# Editing a minibinder against Repressor of toxins

The target is Repressor of toxins, from Staphylococcaceae.

Target sequence: MSERNQNISDLILLDNIQKNINVIFNNIEDKFQIEKEEFLTLVVLWDKGTMSLKELDEYIDIKPYKRTRLYNNLVKKGWIKKSRPENDERTVIIEVNKDQINEKNELIAFACEEIKKRKNEFQEQFNSIVETCNI

Starting binder, the first template: DETNVEKIEKFMSLIFRHYPVPYGQERLRRRFEEIVKTAKNDDEMFDEFMIEVVIFLFFVKLQ

Modelled complex:
């Protein structure tokens, strides 16, 4: 297969994987009323722990005009808490709301189940990429 | 014969070449290393890895 045809084949495979991923997230968003950026913010916080908004910006590139709304929505939904250090009013600290552990477990379980429902298709796409790209 | 671990590493190399998302890449590598250590069998390893790839690809859409 020519190099140009191989590159086109790779792009089609990656696009199909992305479409499958989009379906999974849309189902998560519909059930939990959580936007993708909100979900990814939680993933970072669950992974790295409590941090400042400035530090969080290093992990997720959220457009500045969206940030205040997204973080306020996460607070309103009960997923995170905001606070300011007593001696540094310009710093905002973001932490996971520990009272939401049941909701976290439900969200993760639902996400895992959505992925597992599509295991065969995703696995077929994965195997096709590995065999094709053999680099 | 290529092991399933080696196949997954090749897959990560491909998606990382096409999706340069530093935190997402670092997280996926770290999560996979943990999965290799803790998975009871290849089926569990693939199940856990697929979850982490989905999360990685969510980070890609923000770029």
């Amino acid at each position: 297969m020519s190099e140009r045809n191989q590159n086109i084949s790779d792009l089609i495979l990656l696009d199909n994987i992305q479409k499958n991923i989009n379906v999974i997230f849309n189902n998560i968003e519909d059930k939990f009323q959580i936007e993708k950026e909100e979900f990814l913010t939680l993933v970072v916080l669950w992974d790295k722990g409590t941090m400042s908004l400035k530090e969080l910006d290093e992990y997720i590139d959220i457009k500045p005009y969206k940030r205040t709304r997204l973080y306020n929505n996460l607070v309103k939904k009960g997923w995170i808490k905001k606070s300011r250090p007593e001696n540094d009013e310009r710093t905002v600290i973001i932490e996971v709301n520990k009272d939401q552990i049941n909701e976290k477990n439900e969200l993760i379980a639902f996400a895992c189940e959505e992925i597992k429902k599509r295991k065969n298709e995703f696995q077929e796409q994965f195997n096709s990429i590995v065999e094709t790209c053999n680099i | 014969d290529e092991t399933n671990v080696e196949k997954i590493e090749k897959f990560m190399s491909l998606i990382f070449r096409h999706y340069p998302v530093p935190y997402g890449q670092e997280r996926l590598r770290r999560r996979f290393e943990e999965i290799v250590k803790t998975a009871k069998n290849d089926d569990e390893m693939f199940d856990e890895f697929m979850i982490e790839v989905v999360i990685f690809l969510f980070f890609v859409k923000l770029q």

All structures and outcomes here are predictions, with no binding measurements behind them.

## Step 1: Tyr19 to Leu, Tyr23 to Trp

Q: In the binder, loop residue Tyr19 grazes target Leu14 and Gln18, while Tyr23 in helix 2 rests on target Val44, Lys48 and Tyr59 and hydrogen-bonds to Asp47. What if they become Leu and Trp?

A: The pair is expected to hurt, so the template stays. Leu19 only brushes target Leu14, and Trp23 keeps just Val44 and Tyr59. Losing the hydrogen bond may matter, though neither edit is tested alone.

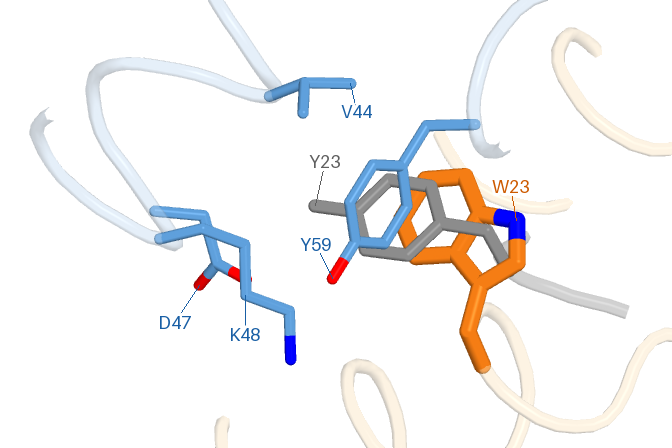
Tyr23 to Trp, with the old side chain gray, the new one orange, and target Val44, Asp47, Lys48 and Tyr59 blue. These views use one predicted model apiece and draw its polar contacts as dashes; some don't hold up in repeat predictions, and the text doesn't count them.

## Step 2: Ile51 to Phe, Ile55 to Val

Q: On binder helix 3, Ile51 touches target Cys112 and Ile115, and Ile55 touches target Val43. What comes of a larger Phe51 and a smaller Val55?

A: The modelled interface is comparable, and neither edit is kept. Phe51 adds target Ala111 and Val55 still reaches Val43, suggesting that this nonpolar surface accepts different sizes.

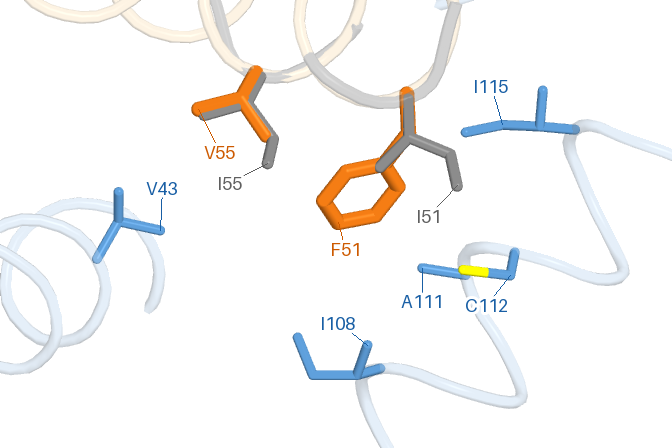
Ile51 to Phe and Ile55 to Val, with target Val43, Ala111, Cys112 and Ile115.

## Step 3: Met50 to Ala, Leu57 to Phe

Q: In the same helix, Met50 lies against target Lys119 and Phe122, and Leu57 against target Ile21. How do Ala50 and Phe57 compare?

A: Predicted stability hardly moves, and the template stands. Ala50 only skims target Ile115, while Phe57 covers Ile17, Gln18 and Ile21. A loss and a gain may cancel.

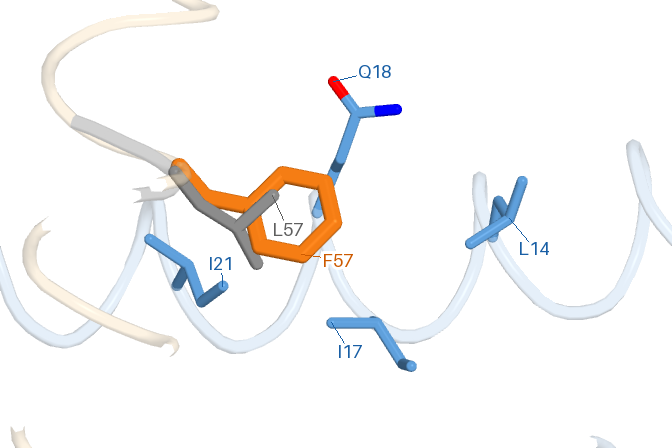
Leu57 to Phe, with target Leu14, Ile17, Gln18 and Ile21.

## Step 4: Ile55 to Pro, Lys61 to Ser

Q: Binder Ile55 touches target Val43. Further along helix 3, Lys61 hydrogen-bonds to target Asn22 and lies against the like-charged Lys36. What do Pro55 and Ser61 do?

A: They are expected neither to help nor to hurt, and are dropped. Pro55 scarcely reaches target Leu40 and Val43, while Ser61 hydrogen-bonds to Lys36. Relief of charge repulsion might offset the poorer packing.

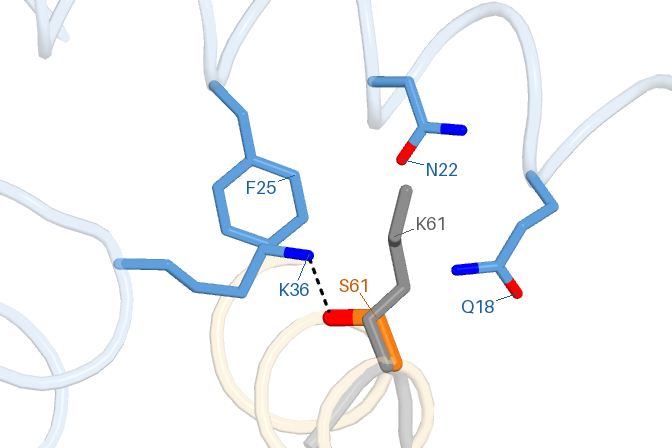
Lys61 to Ser, with target Gln18, Asn22, Phe25 and Lys36.

## Step 5: Leu14 to Phe

Q: The binder's Leu14, in helix 1, sits against target Ile129 and Cys133. What happens with Phe there?

A: The edit is predicted to stabilize the complex greatly, and enters the template. Phe14 spans target Asp10, Leu14 and Ile129, while binder Phe11 gains target Phe122. In this setting, the ring may help seat helix 1 across both target segments.

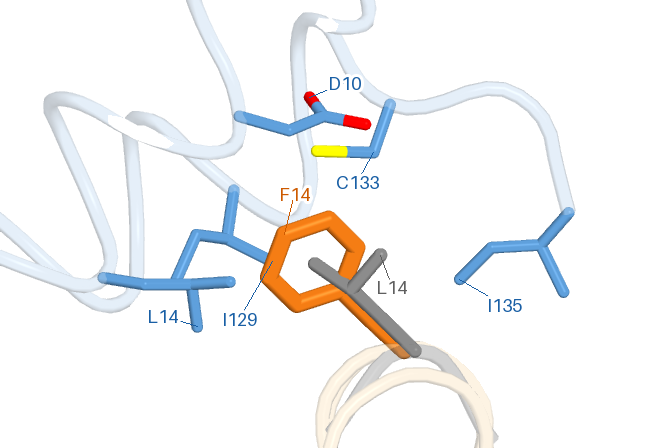
Binder Leu14 to Phe, with target Asp10, Leu14, Ile129 and Cys133.

## Step 6: Asp47 to Ala, Phe59 to Arg

Q: On binder helix 3, Asp47 forms a salt bridge with target Lys119, and Phe59 covers target Leu40, Val43 and Val44. What follows from Ala47 and Arg59?

A: The modelled interface deteriorates sharply, and both are discarded. Ala47 touches target Lys116, and Arg59 hydrogen-bonds to the backbone of target Tyr59. Replacing a ring on a hydrophobic patch with a charge is a likely cost, though the lost salt bridge may contribute.

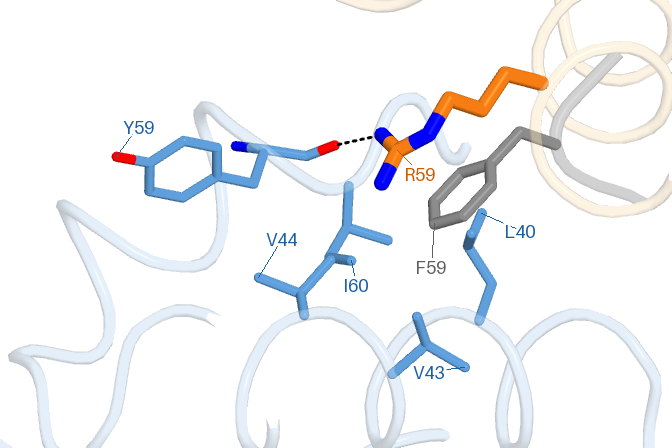
Phe59 to Arg, with target Leu40, Val43, Val44 and Tyr59.

## Step 7: Ile51 to Phe, Phe58 to Gly

Q: Binder Ile51 meets target Cys112 and Ile115, while Phe58, also in helix 3, nestles among target Ile21, Phe25, Ile28, Phe39 and Leu40. What about Phe51 with Gly58?

A: The modelled interface improves, and the template takes both. Phe51 adds target Ile108 and Ala111, while Gly58 makes only faint contact. Moving bulk along the helix may let it settle better, but the contacts do not explain why so much packing can be spared, and neither edit can be credited alone.

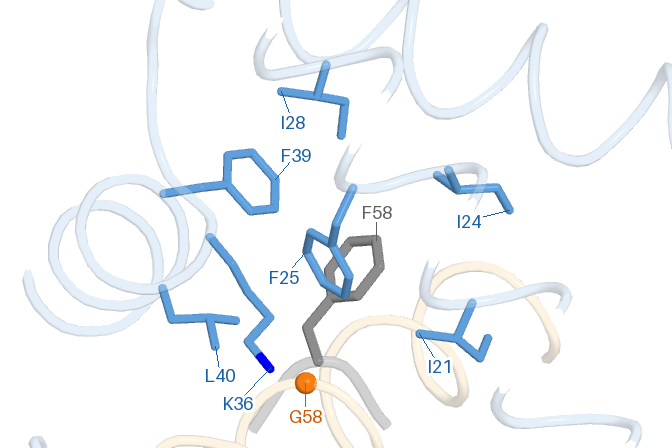
Phe58 to Gly, with target Ile21, Phe25, Ile28, Phe39 and Leu40.

## Step 8: Tyr19 to Phe

Q: The binder's Tyr19 now leans on target Leu14. Does removing its hydroxyl, to give Phe, matter?

A: The prediction is essentially unchanged, so Tyr stays. Phe19 keeps the same contact, which suggests that the ring suffices here.

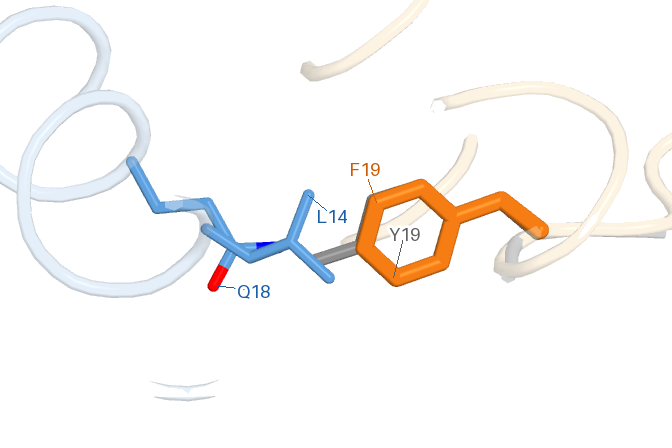
Tyr19 to Phe, with target Leu14 and Gln18.

## Step 9: Phe51 to Pro

Q: Binder Phe51 covers target Ile108, Ala111, Cys112 and Ile115. How does Pro fare in its place?

A: Modelled stability is about level, and Phe remains. Pro51 retains only target Ile115, but binder Met50 and Val54 pick up packing that may compensate. Since proline usually strains a helix, this tolerance deserves caution.

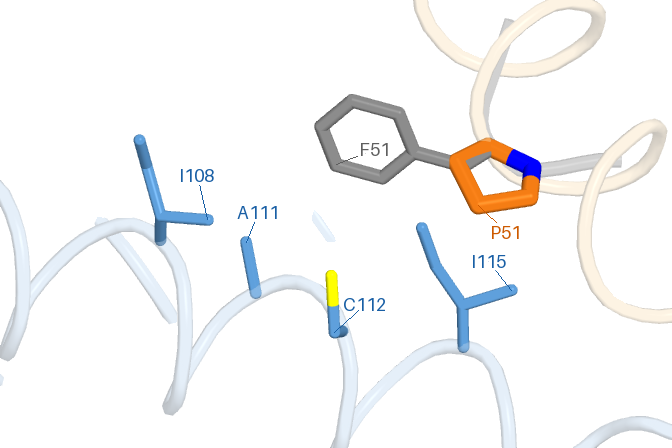
Phe51 to Pro, with target Ile108, Ala111, Cys112 and Ile115.

## Step 10: Arg30 to Lys, Lys61 to Ser

Q: Arg30, in binder helix 2, pairs with target Asp47 near the like-charged Lys48. Binder Lys61 touches target Gln18, and its backbone hydrogen-bonds to Lys36. What do Lys30 and Ser61 change?

A: Little is expected to change, and neither is adopted. Lys30 preserves the salt bridge and Ser61 hydrogen-bonds to target Lys36, so these seem to be similar interactions made by different groups.

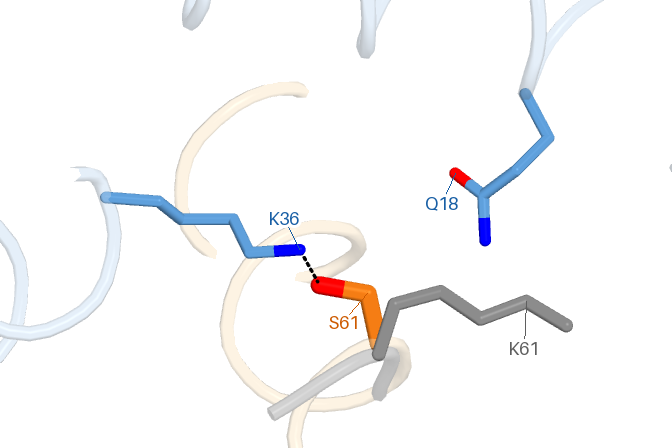
Lys61 to Ser, with target Gln18 and Lys36.

## Step 11: Phe14 to Leu

Q: Binder Phe14 now contacts target Asp10, Leu14, Ile129 and Cys133. What if it returns to Leu?

A: The modelled interface holds steady, and the template keeps Phe. Leu now reaches all the same partners. The ring's large advantage in step 5 apparently depends on context, perhaps because the edits at 51 and 58 alter how the binder sits.

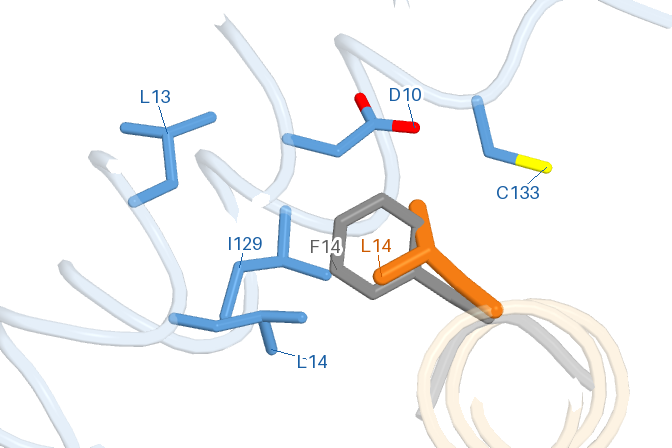
Binder Phe14 to Leu, with target Asp10, Leu14, Ile129 and Cys133.

## Step 12: Asp47 to Thr, Gln63 to Arg

Q: The binder's Asp47 pairs with target Lys119, and its terminal Gln63 hydrogen-bonds to target Asp61. How do Thr47 and Arg63 perform?

A: Their predicted effect is neutral, leaving the template as it is. Thr47 touches target Lys116, and Arg63 forms a salt bridge with Asp61. One ion pair may stand in for another.

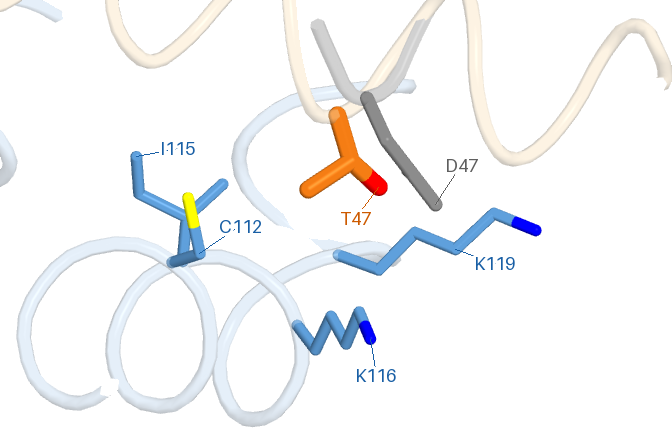
Binder Asp47 to Thr, with target Cys112, Ile115, Lys116 and Lys119.

## Step 13: Arg27 to Lys, Leu62 to Lys

Q: Arg27, in binder helix 2, touches target Val43 and pairs with target Asp47. Leu62, late in helix 3, contacts target Glu37, Leu40, Ile60 and Ile62. What if both become Lys?

A: No appreciable shift is predicted, and neither is kept. Lys27 lies against its old partners without the salt bridge, and Lys62 finds no lasting contact. A new salt bridge from binder Lys61 to target Asp61 may compensate.

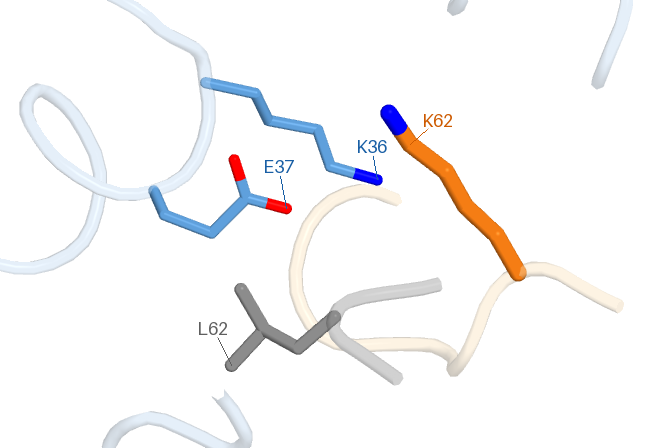
Leu62 to Lys, with the old binder overlaid on the new pose beside target Lys36 and Glu37.

## Step 14: Phe46 to Ser, Val60 to Leu

Q: In binder helix 3, Phe46 sits against target Lys119, Phe122, Gln123 and Phe126, while Val60 grazes target Gln18. What results from Ser46 and Leu60?

A: This pair is predicted to destabilize the complex severely, and is rejected. Ser46 has no stable partner, while Leu60 still only grazes Gln18. Lost aromatic packing is the likelier cause, although the edits are not separated.

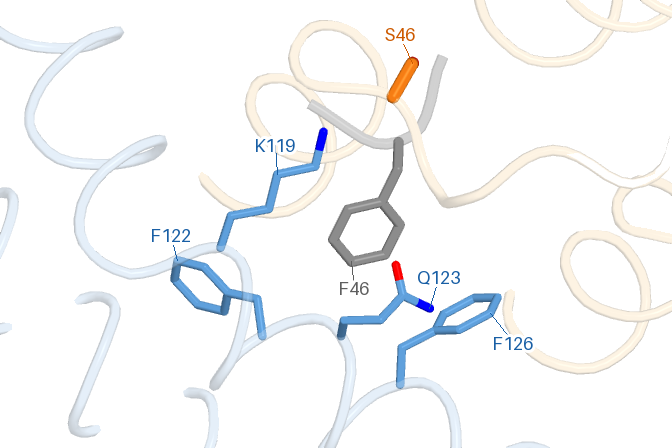
Phe46 to Ser, with target Lys119, Phe122, Gln123 and Phe126.

## Step 15: Asp43 to Glu, Ile55 to Leu

Q: Early in binder helix 3, Asp43 pairs with target Lys119, while Ile55 touches target Phe39 and Val43. Do Glu43 and Leu55 make a difference?

A: The computed outcome is much the same, so the template stands. Both keep their partners, as one might expect when charge and hydrophobicity are conserved.

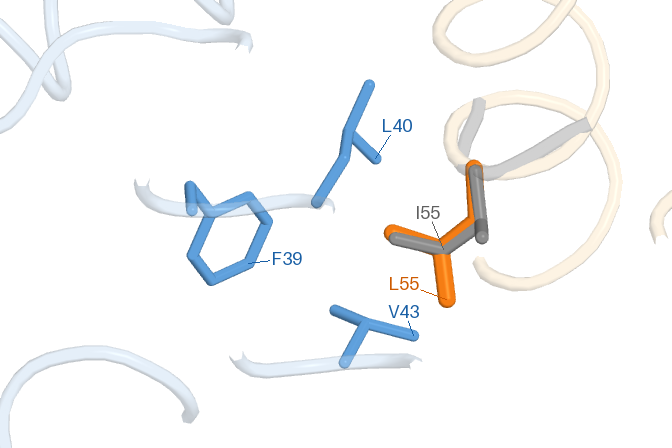
Ile55 to Leu, with target Phe39, Leu40 and Val43.

## Step 16: Leu62 to Lys

Q: Binder Leu62 lies against target Glu37, Leu40, Ile60 and Ile62. What does Lys do here on its own?

A: The modelled interface neither improves nor deteriorates, and Leu stays. Lys62 disengages, and binder Lys61 again pairs with target Asp61. Packing at this end of the helix appears replaceable.

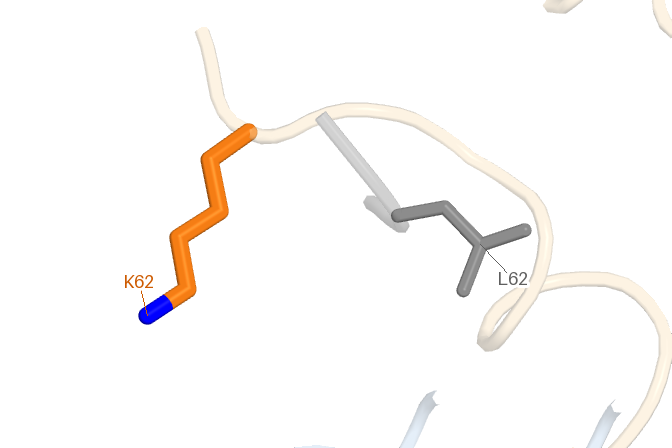
Leu62 to Lys, with the old binder overlaid on the new pose and no target residue near enough to draw.

## Step 17: Leu57 to Phe, Lys61 to Ser

Q: Binder Leu57 touches target Ile17, Gln18 and Ile21. Binder Lys61 also meets Gln18, with a backbone hydrogen bond to target Lys36. What do Phe57 and Ser61 do together?

A: They are expected to help, and both join the template. Phe57 keeps the same neighbours, Ser61 hydrogen-bonds to target Lys36, and binder Tyr19 gains a hydrogen bond to target Gln18. Fuller packing and less positive charge near Lys36 may both contribute. Each edit also appears in earlier neutral pairs, so neither earns sole credit.

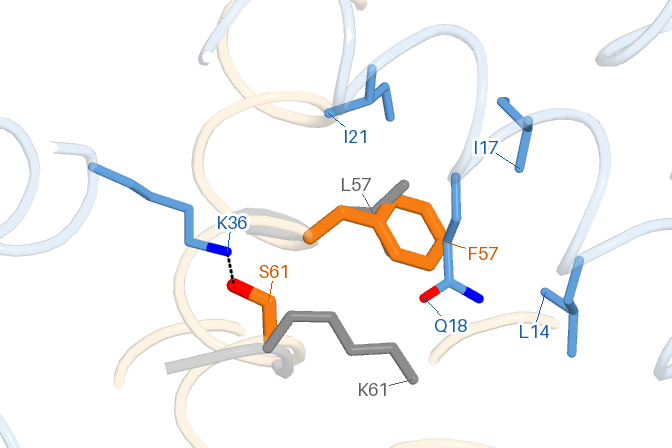
Leu57 to Phe and Lys61 to Ser, with target Ile17, Gln18, Ile21 and Lys36.

## Step 18: Lys7 to Phe, Val53 to Leu

Q: Lys7, in binder helix 1, lies along target Phe126 and Val130, and Val53, in helix 3, skims target Ile21. What do Phe7 and Leu53 bring?

A: Predicted stability is similar, and the template is unchanged. Phe7 touches target Val130 and Ile135, and Leu53 reaches Phe126. Binder Ile8 and Lys10 lose contacts, however, which may cancel the gains.

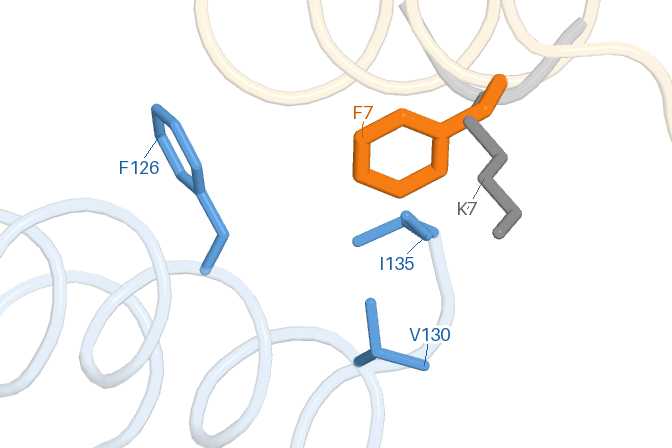
Lys7 to Phe, with target Phe126, Val130 and Ile135.

## Step 19: Phe46 to Tyr, Ile55 to Leu

Q: Binder Phe46 rests on target Lys119, Phe122, Gln123 and Phe126, and Ile55 on target Phe39 and Val43. How do Tyr46 and Leu55 compare?

A: The pair is expected to make little difference, and is not retained. Tyr46 keeps most of the packing and hydrogen-bonds to the backbone of target Phe122 and Gln123, while Leu55 keeps its partners. Set beside Ser46, this suggests that the ring matters more than added hydrogen bonds.

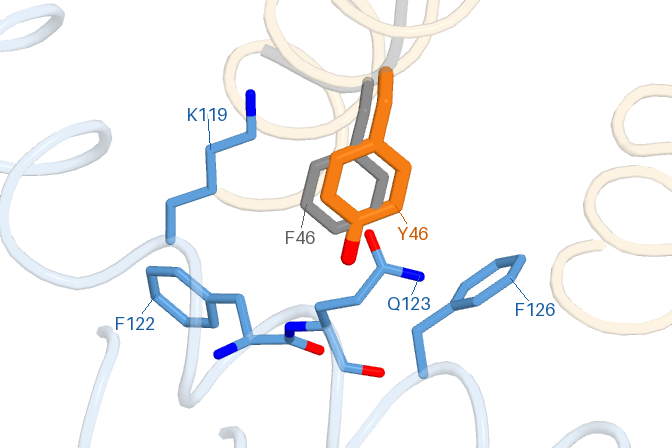
Phe46 to Tyr, with target Lys119, Phe122, Gln123 and Phe126.

## What this target wants from a binder

The best design is the template from step 17, carrying Leu14 to Phe, Ile51 to Phe, Leu57 to Phe, Phe58 to Gly and Lys61 to Ser. Its complex is confidently modelled and predicted to be far more stable than the starting one.

Final binder: DETNVEKIEKFMSFIFRHYPVPYGQERLRRRFEEIVKTAKNDDEMFDEFMFEVVIFFGFVSLQ

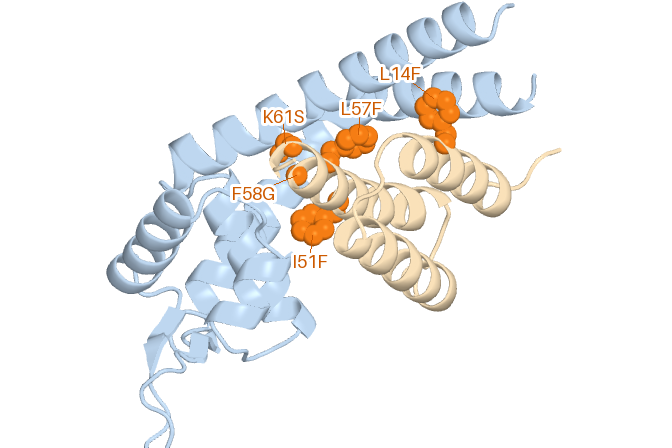
The final complex, with the target pale blue, the binder pale orange, and side chains that differ from the start as orange spheres.

The predictions favor a broad hydrophobic face against the target's helices. The binder appears to rely on an aromatic ring at 46, against target Phe122 and Phe126, and a nonpolar side chain such as Phe at 59, against target Leu40 and Val44. At binder position 14, Phe is favored for spanning target Leu14 and Ile129, though Leu matches it in a later template. Binder Phe51 with Gly58, and Phe57 with Ser61, are favored as pairs.

Around that face, the models retain complementary polar groups: binder Tyr23, Arg27 and Arg30 at target Asp47, and acidic side chains at target Lys119. Binder positions 51, 55 and 62 tolerate considerable change.

The predictions argue against a small polar residue at binder position 46, Arg at 59 and Trp at 23, though each is seen only alongside another edit. Nor do they reward bulk everywhere, since a new contact often comes at the cost of an existing one.